Substitutions in an antibody Fv against a PepSY domain-containing protein

Target, a PepSY domain-containing protein from Rhodobacterales: MRKLTLAVLLAAAPLMAFAEGDMIAVDSELGTTEEAVQAKLVEMGYEVRKMDMEGGMIEAYAVKGDQMLEVYVSPETGMVTKVGED

Starting Fv: VH: QVQLVQSGAEVKKPGSSVKVSCKASGYTFTDNSIHWVRQAPGQGLEWIGWINPLVGYTEYNEKFKGKATITADESTNTAYMELSSLRSEDTAVYYCARLGRETAFDYWGQGTLVTVSS VL: DIQMTQSPSTLSASVGDRVTITCRSSQSVQFSKGRNFLEWYQQKPGKAPKLLIYKASNLQSGVPARFSGSGSGTEFTLTISSLQPDDFATYYCFQDMSYPYTFGQGTKVEVK

The predicted pose of the binder on its target:
């Protein structure tokens, strides 16, 4: 009888406030629509400055701290395909 | 019909604190950051900081760290700014403003005059 | 810090005049090619600022077409093609490229 292996993993989650919220890279999953990508970025603490469709990709500009983030997301996979550089 | 309505004018003594409110309506409060801007009498505009109301993440102009504390309450669609250890140079009109998704500060509160008597 | 310097500080003009206000930033406010985080606000006494132009050249909804913005990098211009009585006000440029976000010192447009 061992249903208690689920004992709270929260200790691991809360203390990564720095590591997880700060990095978006190629293959990060954000979402398949402008609305979903915006919602995900807002949940991560970003201030979203622009959402657009460019070249069949979802383009987002967002700010958190001193980082200004530009990302491109595939609407088919929901995955980041490019970070920065125009 | 986006609207930001701020609390009324305050007269405070040096050393006290004040909490200014900014109630939002006409949009989904947690979709947009709220910024605070001040204007001392006869002076220009000065950016204080902002909050992401969904998660409570804040950023401050270094000049106002330790002076200003920005918070938000999702249940009342209200952002707050508290100013501590008030001095006469803190006398100003304080504005809240919403950052529009594809624009800039597209909606502003009416301003709250905080007067710190010398 | 990015310092924003406007010129002139005060401008006397008549209804119908073409008015030009310049804003210079001490560092680039261009994020990427064609993307400048530079705004123009209008403010009248006792009122909150009103957004006119965002991202250097985009006219905000509800703002009259006589207002336009141009420039990139470190030099920007607000133009009022034919000044109207409603346009006597103070104008501020603003950069939201780098912390701390900063306003210019303002340009007061007043009756000649």
């Amino acid at each position: 009888m061992r249903k208690l292996t689920l004992a709270v993993l929260l200790a691991a989650a809360p203390l990564m406030a720095f590591a997880e919220g700060d990095m978006i890279a190629v293959d990060s999953e954000l979402g398949t629509t402008e609305e979903a990508v915006q919602a995900k970025l807002v949940e991560m603490g970003y201030e979203v400055r622009k959402m657009d469709m460019e070249g069949g990709m979802i383009e987002a500009y967002a700010v958190k701290g001193d980082q200004m983030l530009e990302v491109y997301v595939s609407p088919e996979t929901g995955m980041v395909t490019k970070v920065g550089e125009d | 019909q986006v609207q930001l309505v701020q609390s009324g004018a305050e007269v405070k003594k040096p050393g006290s604190s004040v909490k200014v409110s900014c109630k939002a309506s006409g949009y989904t409060f947690t979709d947009n950051s709220i910024h605070w801007v001040r204007q001392a009498p006869g002076q220009g505009l000065e950016w204080i900081g902002w909050i992401n109301p969904l998660v409570g993440y804040t950023e401050y102009n270094e000049k106002f760290k330790g002076k200003a504390t920005i918070t938000a309450d999702e249940s009342t669609n209200t952002a707050y700014m508290e100013l501590s250890s008030l001095r006469s140079e803190d006398t100003a009109v304080y504005y809240c403003a919403r950052l529009g998704r594809e624009t800039a500060f597209d909606y502003w509160g009416q301003g709250t005059l905080v007067t710190v008597s010398s | 810090d990015i310092q924003m310097t406007q010129s002139p500080s005060t401008l006397s003009a008549s209804v119908g005049d073409r008015v030009t206000i310049t804003c210079r930033s001490s560092q680039s406010v261009q994020f990427s090619k064609g993307r400048n985080f530079l705004e123009w606000y209008q403010q009248k006494p006792g009122k909150a600022p009103k957004l006119l132009i965002y991202k250097a050249s985009n006219l905000q909804s509800g703002v009259p077409a006589r207002f336009s913005g141009s420039g990139s990098g470190t030099e920007f211009t607000l133009t009022i093609s034919s000044l109207q009585p409603d346009d006597f006000a103070t104008y501020y440029c603003f950069q939201d490229m780098s912390y701390p976000y900063t306003f210019g010192q303002g340009t007061k447009v007043e009756v000649k």

The site spans a target helix (Q38, V42, E43), strands carrying E47 to M51, Y61 and M68, and loops at G45 and G65. Binder residues are marked VH or VL, and unmarked residues are the target's. Numbering is sequential along each chain. All structures and outcomes here are computed, not measured.

1. How does VH L99W affect the thermodynamic favourability of binding? Prediction: It goes down. VH L99, in CDR-H3, rests against E47. Tryptophan may be too bulky here, but the variant has no reliable pose to confirm that.

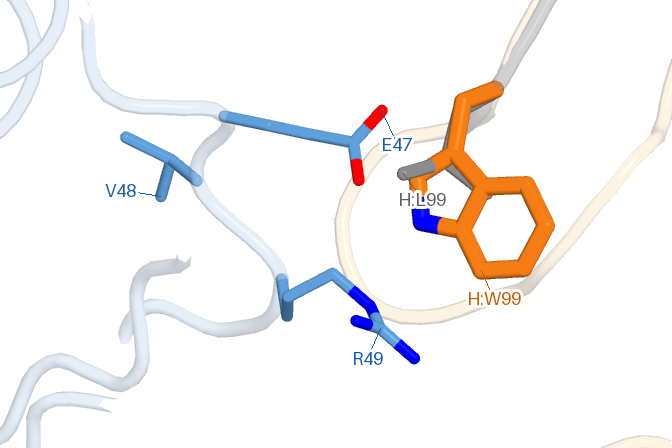
VH L99W laid onto the earlier pose, with the old side chain gray, the new one orange and target E47, V48 and R49 blue. Each close-up shows one of several predicted models, with close polar atoms joined by dashes; the description keeps to bonds found in a majority of the models.

2. Is binding increased, decreased or unchanged by VH N52V? Prediction: Greatly decreased. In CDR-H2, VH N52 hydrogen-bonds to the backbone of V42 and Y46. Valine's side chain cannot make such bonds, a likely cause, although its placement is uncertain.

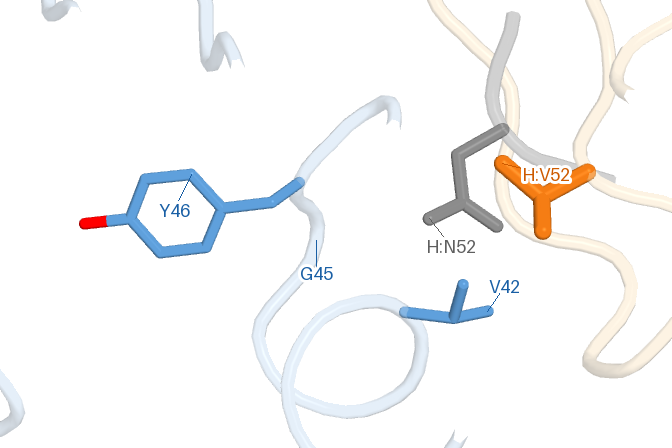
VH N52V beside target V42, G45 and Y46.

3. Does VH N52A + VH R101W bring about stronger binding than the starting design? Prediction: No, binding weakens. Alanine removes the same amide, while tryptophan replaces a CDR-H3 arginine that hydrogen-bonds to Q38. No dependable pose emerges, and the two effects cannot be separated.

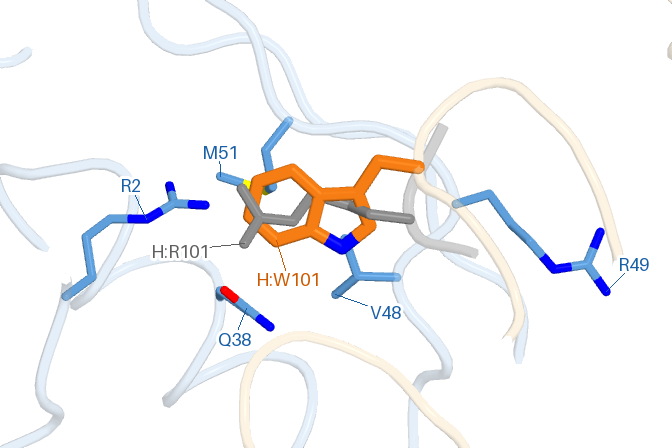
VH R101W with target Q38, V48, R49 and M51.

4. Would a VH S33H + VH Y57N variant lose grip on the target? Prediction: Yes, its grip would loosen sharply. VH S33, in CDR-H1, hydrogen-bonds to E47, while VH Y57, in CDR-H2, lies against K64 and bonds to the G65 backbone. Histidine may crowd its site and asparagine may fall short, but the new geometry is unresolved.

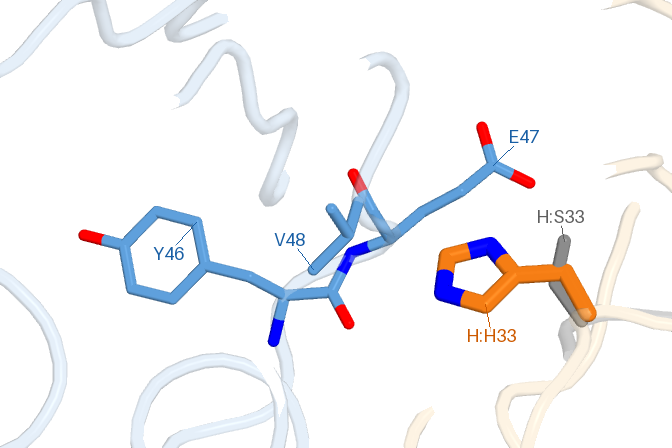
VH S33H laid onto the earlier pose, near target Y46, E47 and V48.

5. Would VL F31L be expected to raise or lower binding? Prediction: Neither; it likely stays about the same. This CDR-L1 position keeps its contact with M68 and trades E70 for Y61, suggesting that either hydrophobic side chain serves. The starting design remains the best design so far.

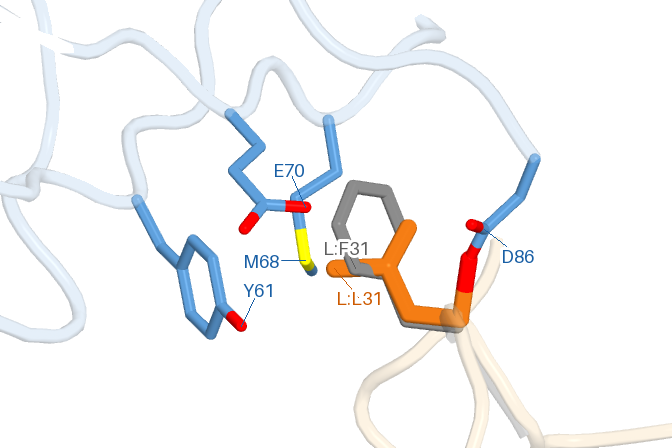
VL F31L among target Y61, M68 and E70.

6. What does VH R101T do to the favourability of binding? Prediction: It goes up, and the substitution is carried forward. Threonine keeps the hydrogen bond to Q38 and settles against V48, giving up arginine's contact with M51 and a backbone bond to K50. A short polar side chain may satisfy Q38 with less flexibility to lose on binding.

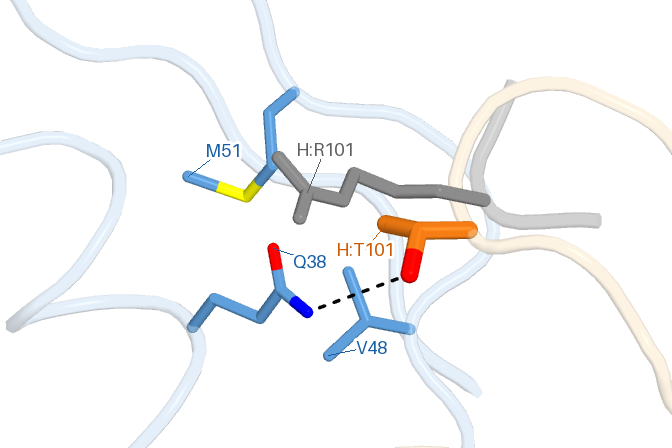
VH R101T with target Q38, V48 and M51.

7. Does VH V55T + VL K55E leave binding increased, decreased or unchanged? Prediction: Greatly decreased. In CDR-H2, threonine touches E43 as valine does. In CDR-L2, lysine's hydrogen bond to the R49 backbone is lost, and glutamate only grazes K50. That loss, or added negative charge near an acidic target, could be responsible, but neither substitution is tested alone.

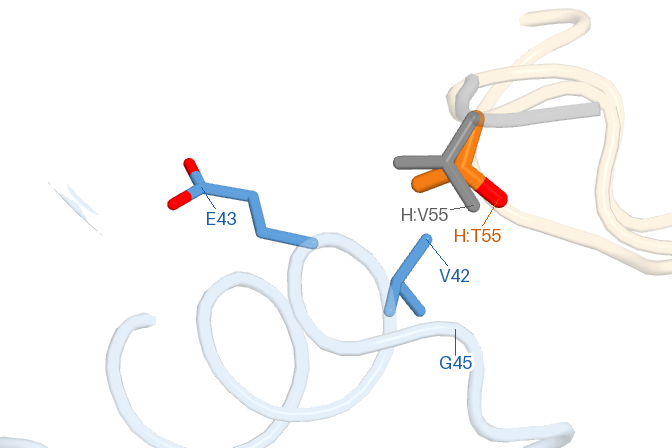
VH V55T near target V42, E43 and G45.

8. Does VL R35Y give stronger binding than the best design so far? Prediction: Yes, stronger binding results, and the tyrosine is kept. At this stage VL R35, in CDR-L1, forms salt bridges with D52 and E59 and a hydrogen bond to Y61. Tyrosine gives these up, still lies against K50 and Y61, and hydrogen-bonds to K50, while VL S32 picks up a bond to Y61. The ring's fit may be worth more than salt bridges that compete with water.

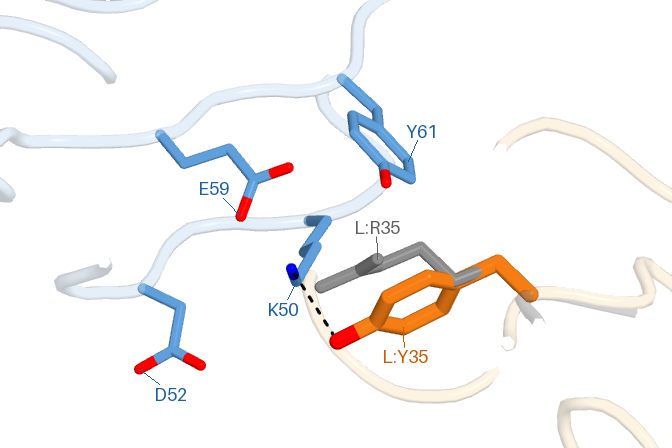
VL R35Y with target K50, D52, E59 and Y61.

9. If the VH L54I variant were made, would it lose grip? Prediction: Yes, its grip would loosen. Both isomers, in CDR-H2, meet V42 and E43 on the target helix, so the contacts do not explain the loss.

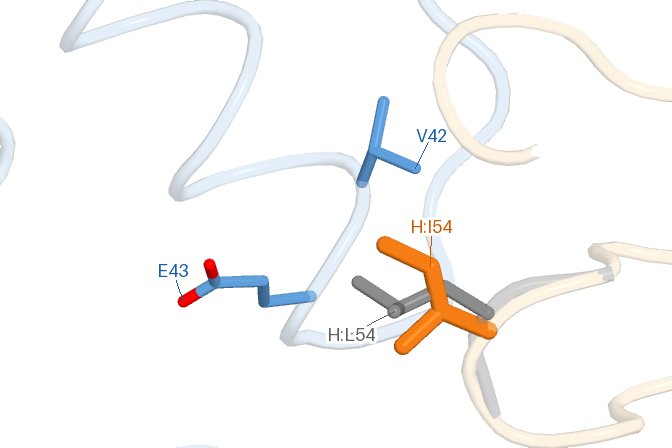
VH L54I by target V42 and E43, with the old binder laid onto the new pose.

10. Relative to the best design so far, would VL D96E raise or lower binding? Prediction: Lower it greatly, most likely. Either acid at this CDR-L3 position makes a salt bridge and a backbone hydrogen bond with R49. Elsewhere, VH T101 shifts from V48 to M51, VL M97 meets M68, and hydrogen bonds from VH E102 to the M51 backbone and from VL S32 to Y61 disappear. The longer side chain may keep its partner by displacing the surrounding interface.

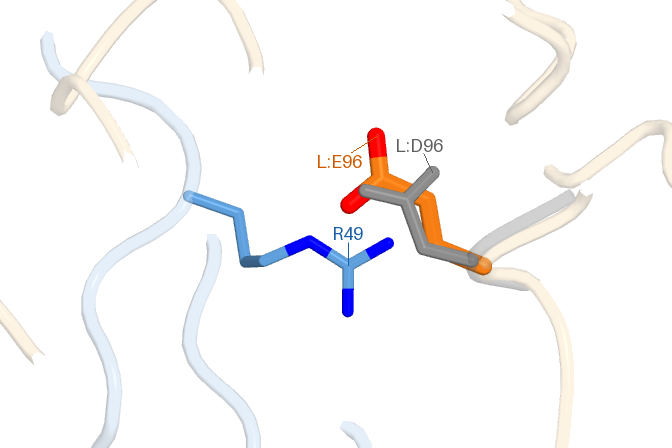
VL D96E beside target R49.

11. How is the favourability of binding affected by VH N52Y + VL Y99W? Prediction: It drops steeply. The new VH tyrosine touches V42 but lacks asparagine's bonds to the backbone of V42, G45 and Y46. In CDR-L3, tryptophan lies against K64 and G65 without the old bond to the G65 backbone. VL Y35 and VL F37 also lose contacts. Gains elsewhere apparently fail to compensate, and each substitution's share is unknown.

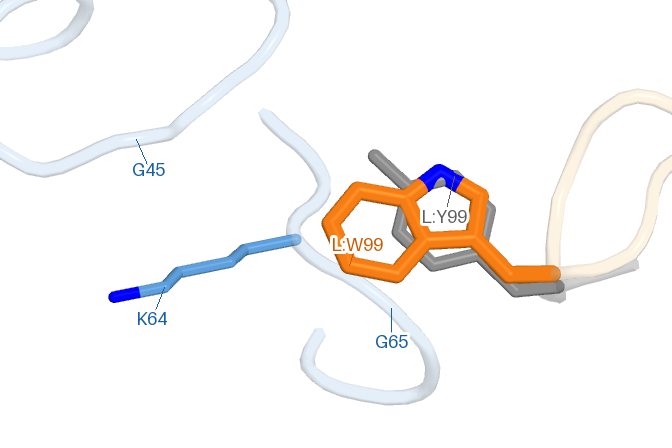
VL Y99W near target G45, K64 and G65, with the old binder laid onto the new pose.

12. Is binding increased, decreased or unchanged with VH W50N? Prediction: Greatly decreased. The CDR-H2 tryptophan rests against E47. Asparagine hydrogen-bonds to E47 instead, as VL Y101 now does, but VH N52 loses its bonds to G45 and Y46. The large ring probably helps position its neighbour, a role that extra hydrogen bonds do not replace.

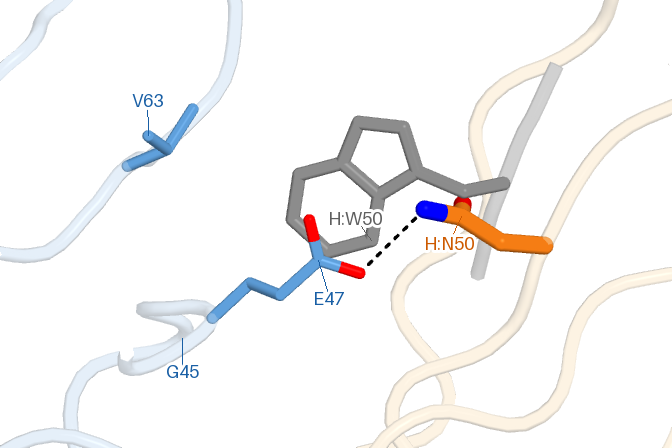
VH W50N with target G45, E47 and V63.

13. Does VH W50S + VH T101E bind more strongly than the best design so far? Prediction: No, binding weakens greatly. Serine scarcely reaches E47, and glutamate touches Q38 without threonine's hydrogen bond or V48 contact. VL Y99 also loses its bond to G65. The result fits a need for the tryptophan, though glutamate may contribute.

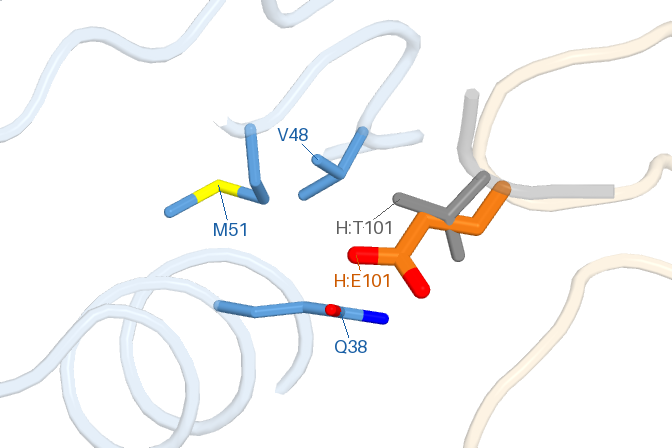
VH T101E with target Q38, V48 and M51.

14. Would a VH D31I + VH S33G variant lose grip on the target? Prediction: No, its grip would tighten, and both CDR-H1 substitutions are kept. Isoleucine, like aspartate, only brushes Q38 and V42. Glycine hydrogen-bonds to E47 through its backbone, replacing serine's bond. VH L99 gains contact with R49, while VL K55 loses its bond to that residue. A closer approach to E47 or removal of a negative charge might help, but the pair does not reveal which.

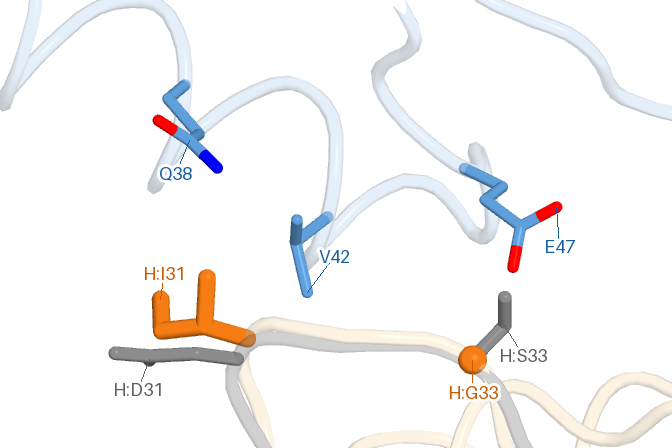
VH D31I + VH S33G with target Q38, V42 and E47.

15. Would VH N52L be expected to raise or lower binding? Prediction: Lower it by a wide margin, most likely. Leucine touches V42, G45 and Y46 but makes none of asparagine's hydrogen bonds to their backbone. Since the two are similar in size, polarity appears to be what matters.

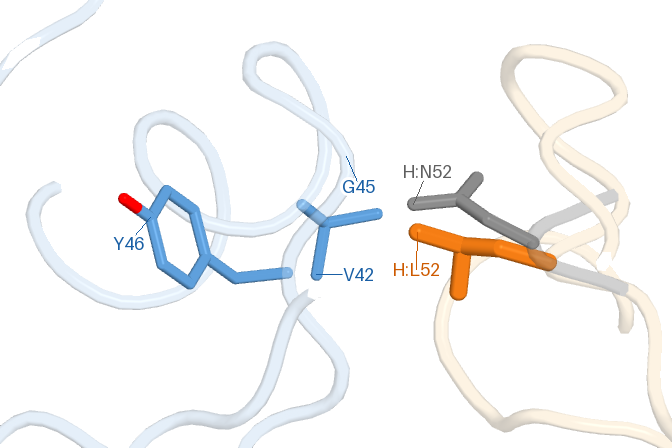
VH N52L beside target V42, G45 and Y46.

16. How does VH G33W + VH L99Y affect the thermodynamic favourability of binding? Prediction: It falls sharply. VH G33 bonds to E47, and VH L99 lies against E47 and R49. Two large rings probably overfill this space, though the variant cannot be placed reliably.

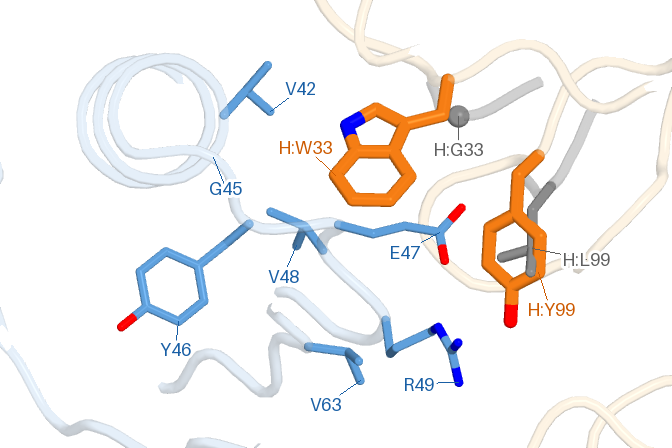
VH G33W + VH L99Y near target Y46, E47, V48 and R49.

The best design overall carries VH D31I + VH S33G + VH R101T + VL R35Y. It is predicted to bind far better than the start, with a confidently modelled interface.

Final Fv: VH: QVQLVQSGAEVKKPGSSVKVSCKASGYTFTINGIHWVRQAPGQGLEWIGWINPLVGYTEYNEKFKGKATITADESTNTAYMELSSLRSEDTAVYYCARLGTETAFDYWGQGTLVTVSS VL: DIQMTQSPSTLSASVGDRVTITCRSSQSVQFSKGYNFLEWYQQKPGKAPKLLIYKASNLQSGVPARFSGSGSGTEFTLTISSLQPDDFATYYCFQDMSYPYTFGQGTKVEVK

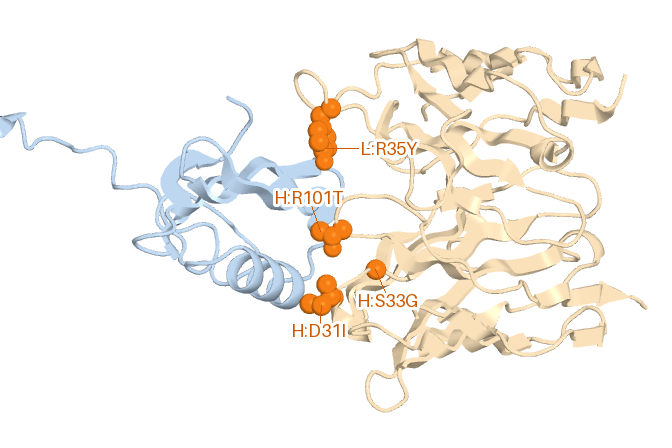
The final complex, with the target pale blue, the binder pale orange and side chains that differ from the start as orange spheres.

What does this target want from a binder? The predictions favour an interface built around E47 and R49. E47 takes hydrogen bonds from VH H35 and a small residue at VH 33, with VH W50 and VH L99 alongside. R49 pairs with the short acid VL D96, supported by VL F37 and VL Y101. The backbone from V42 to Y46 calls for the amide of VH N52, beside a leucine at VH 54, while VH Y57 and VL Y99 cover the G65 loop. Threonine is favoured at VH 101, facing Q38 and V48, and tyrosine at VL 35, against K50 and Y61. VL 31 accepts phenylalanine or leucine.

The predictions disfavour replacing VH N52, shrinking VH W50, lengthening VL D96 or adding large rings around E47.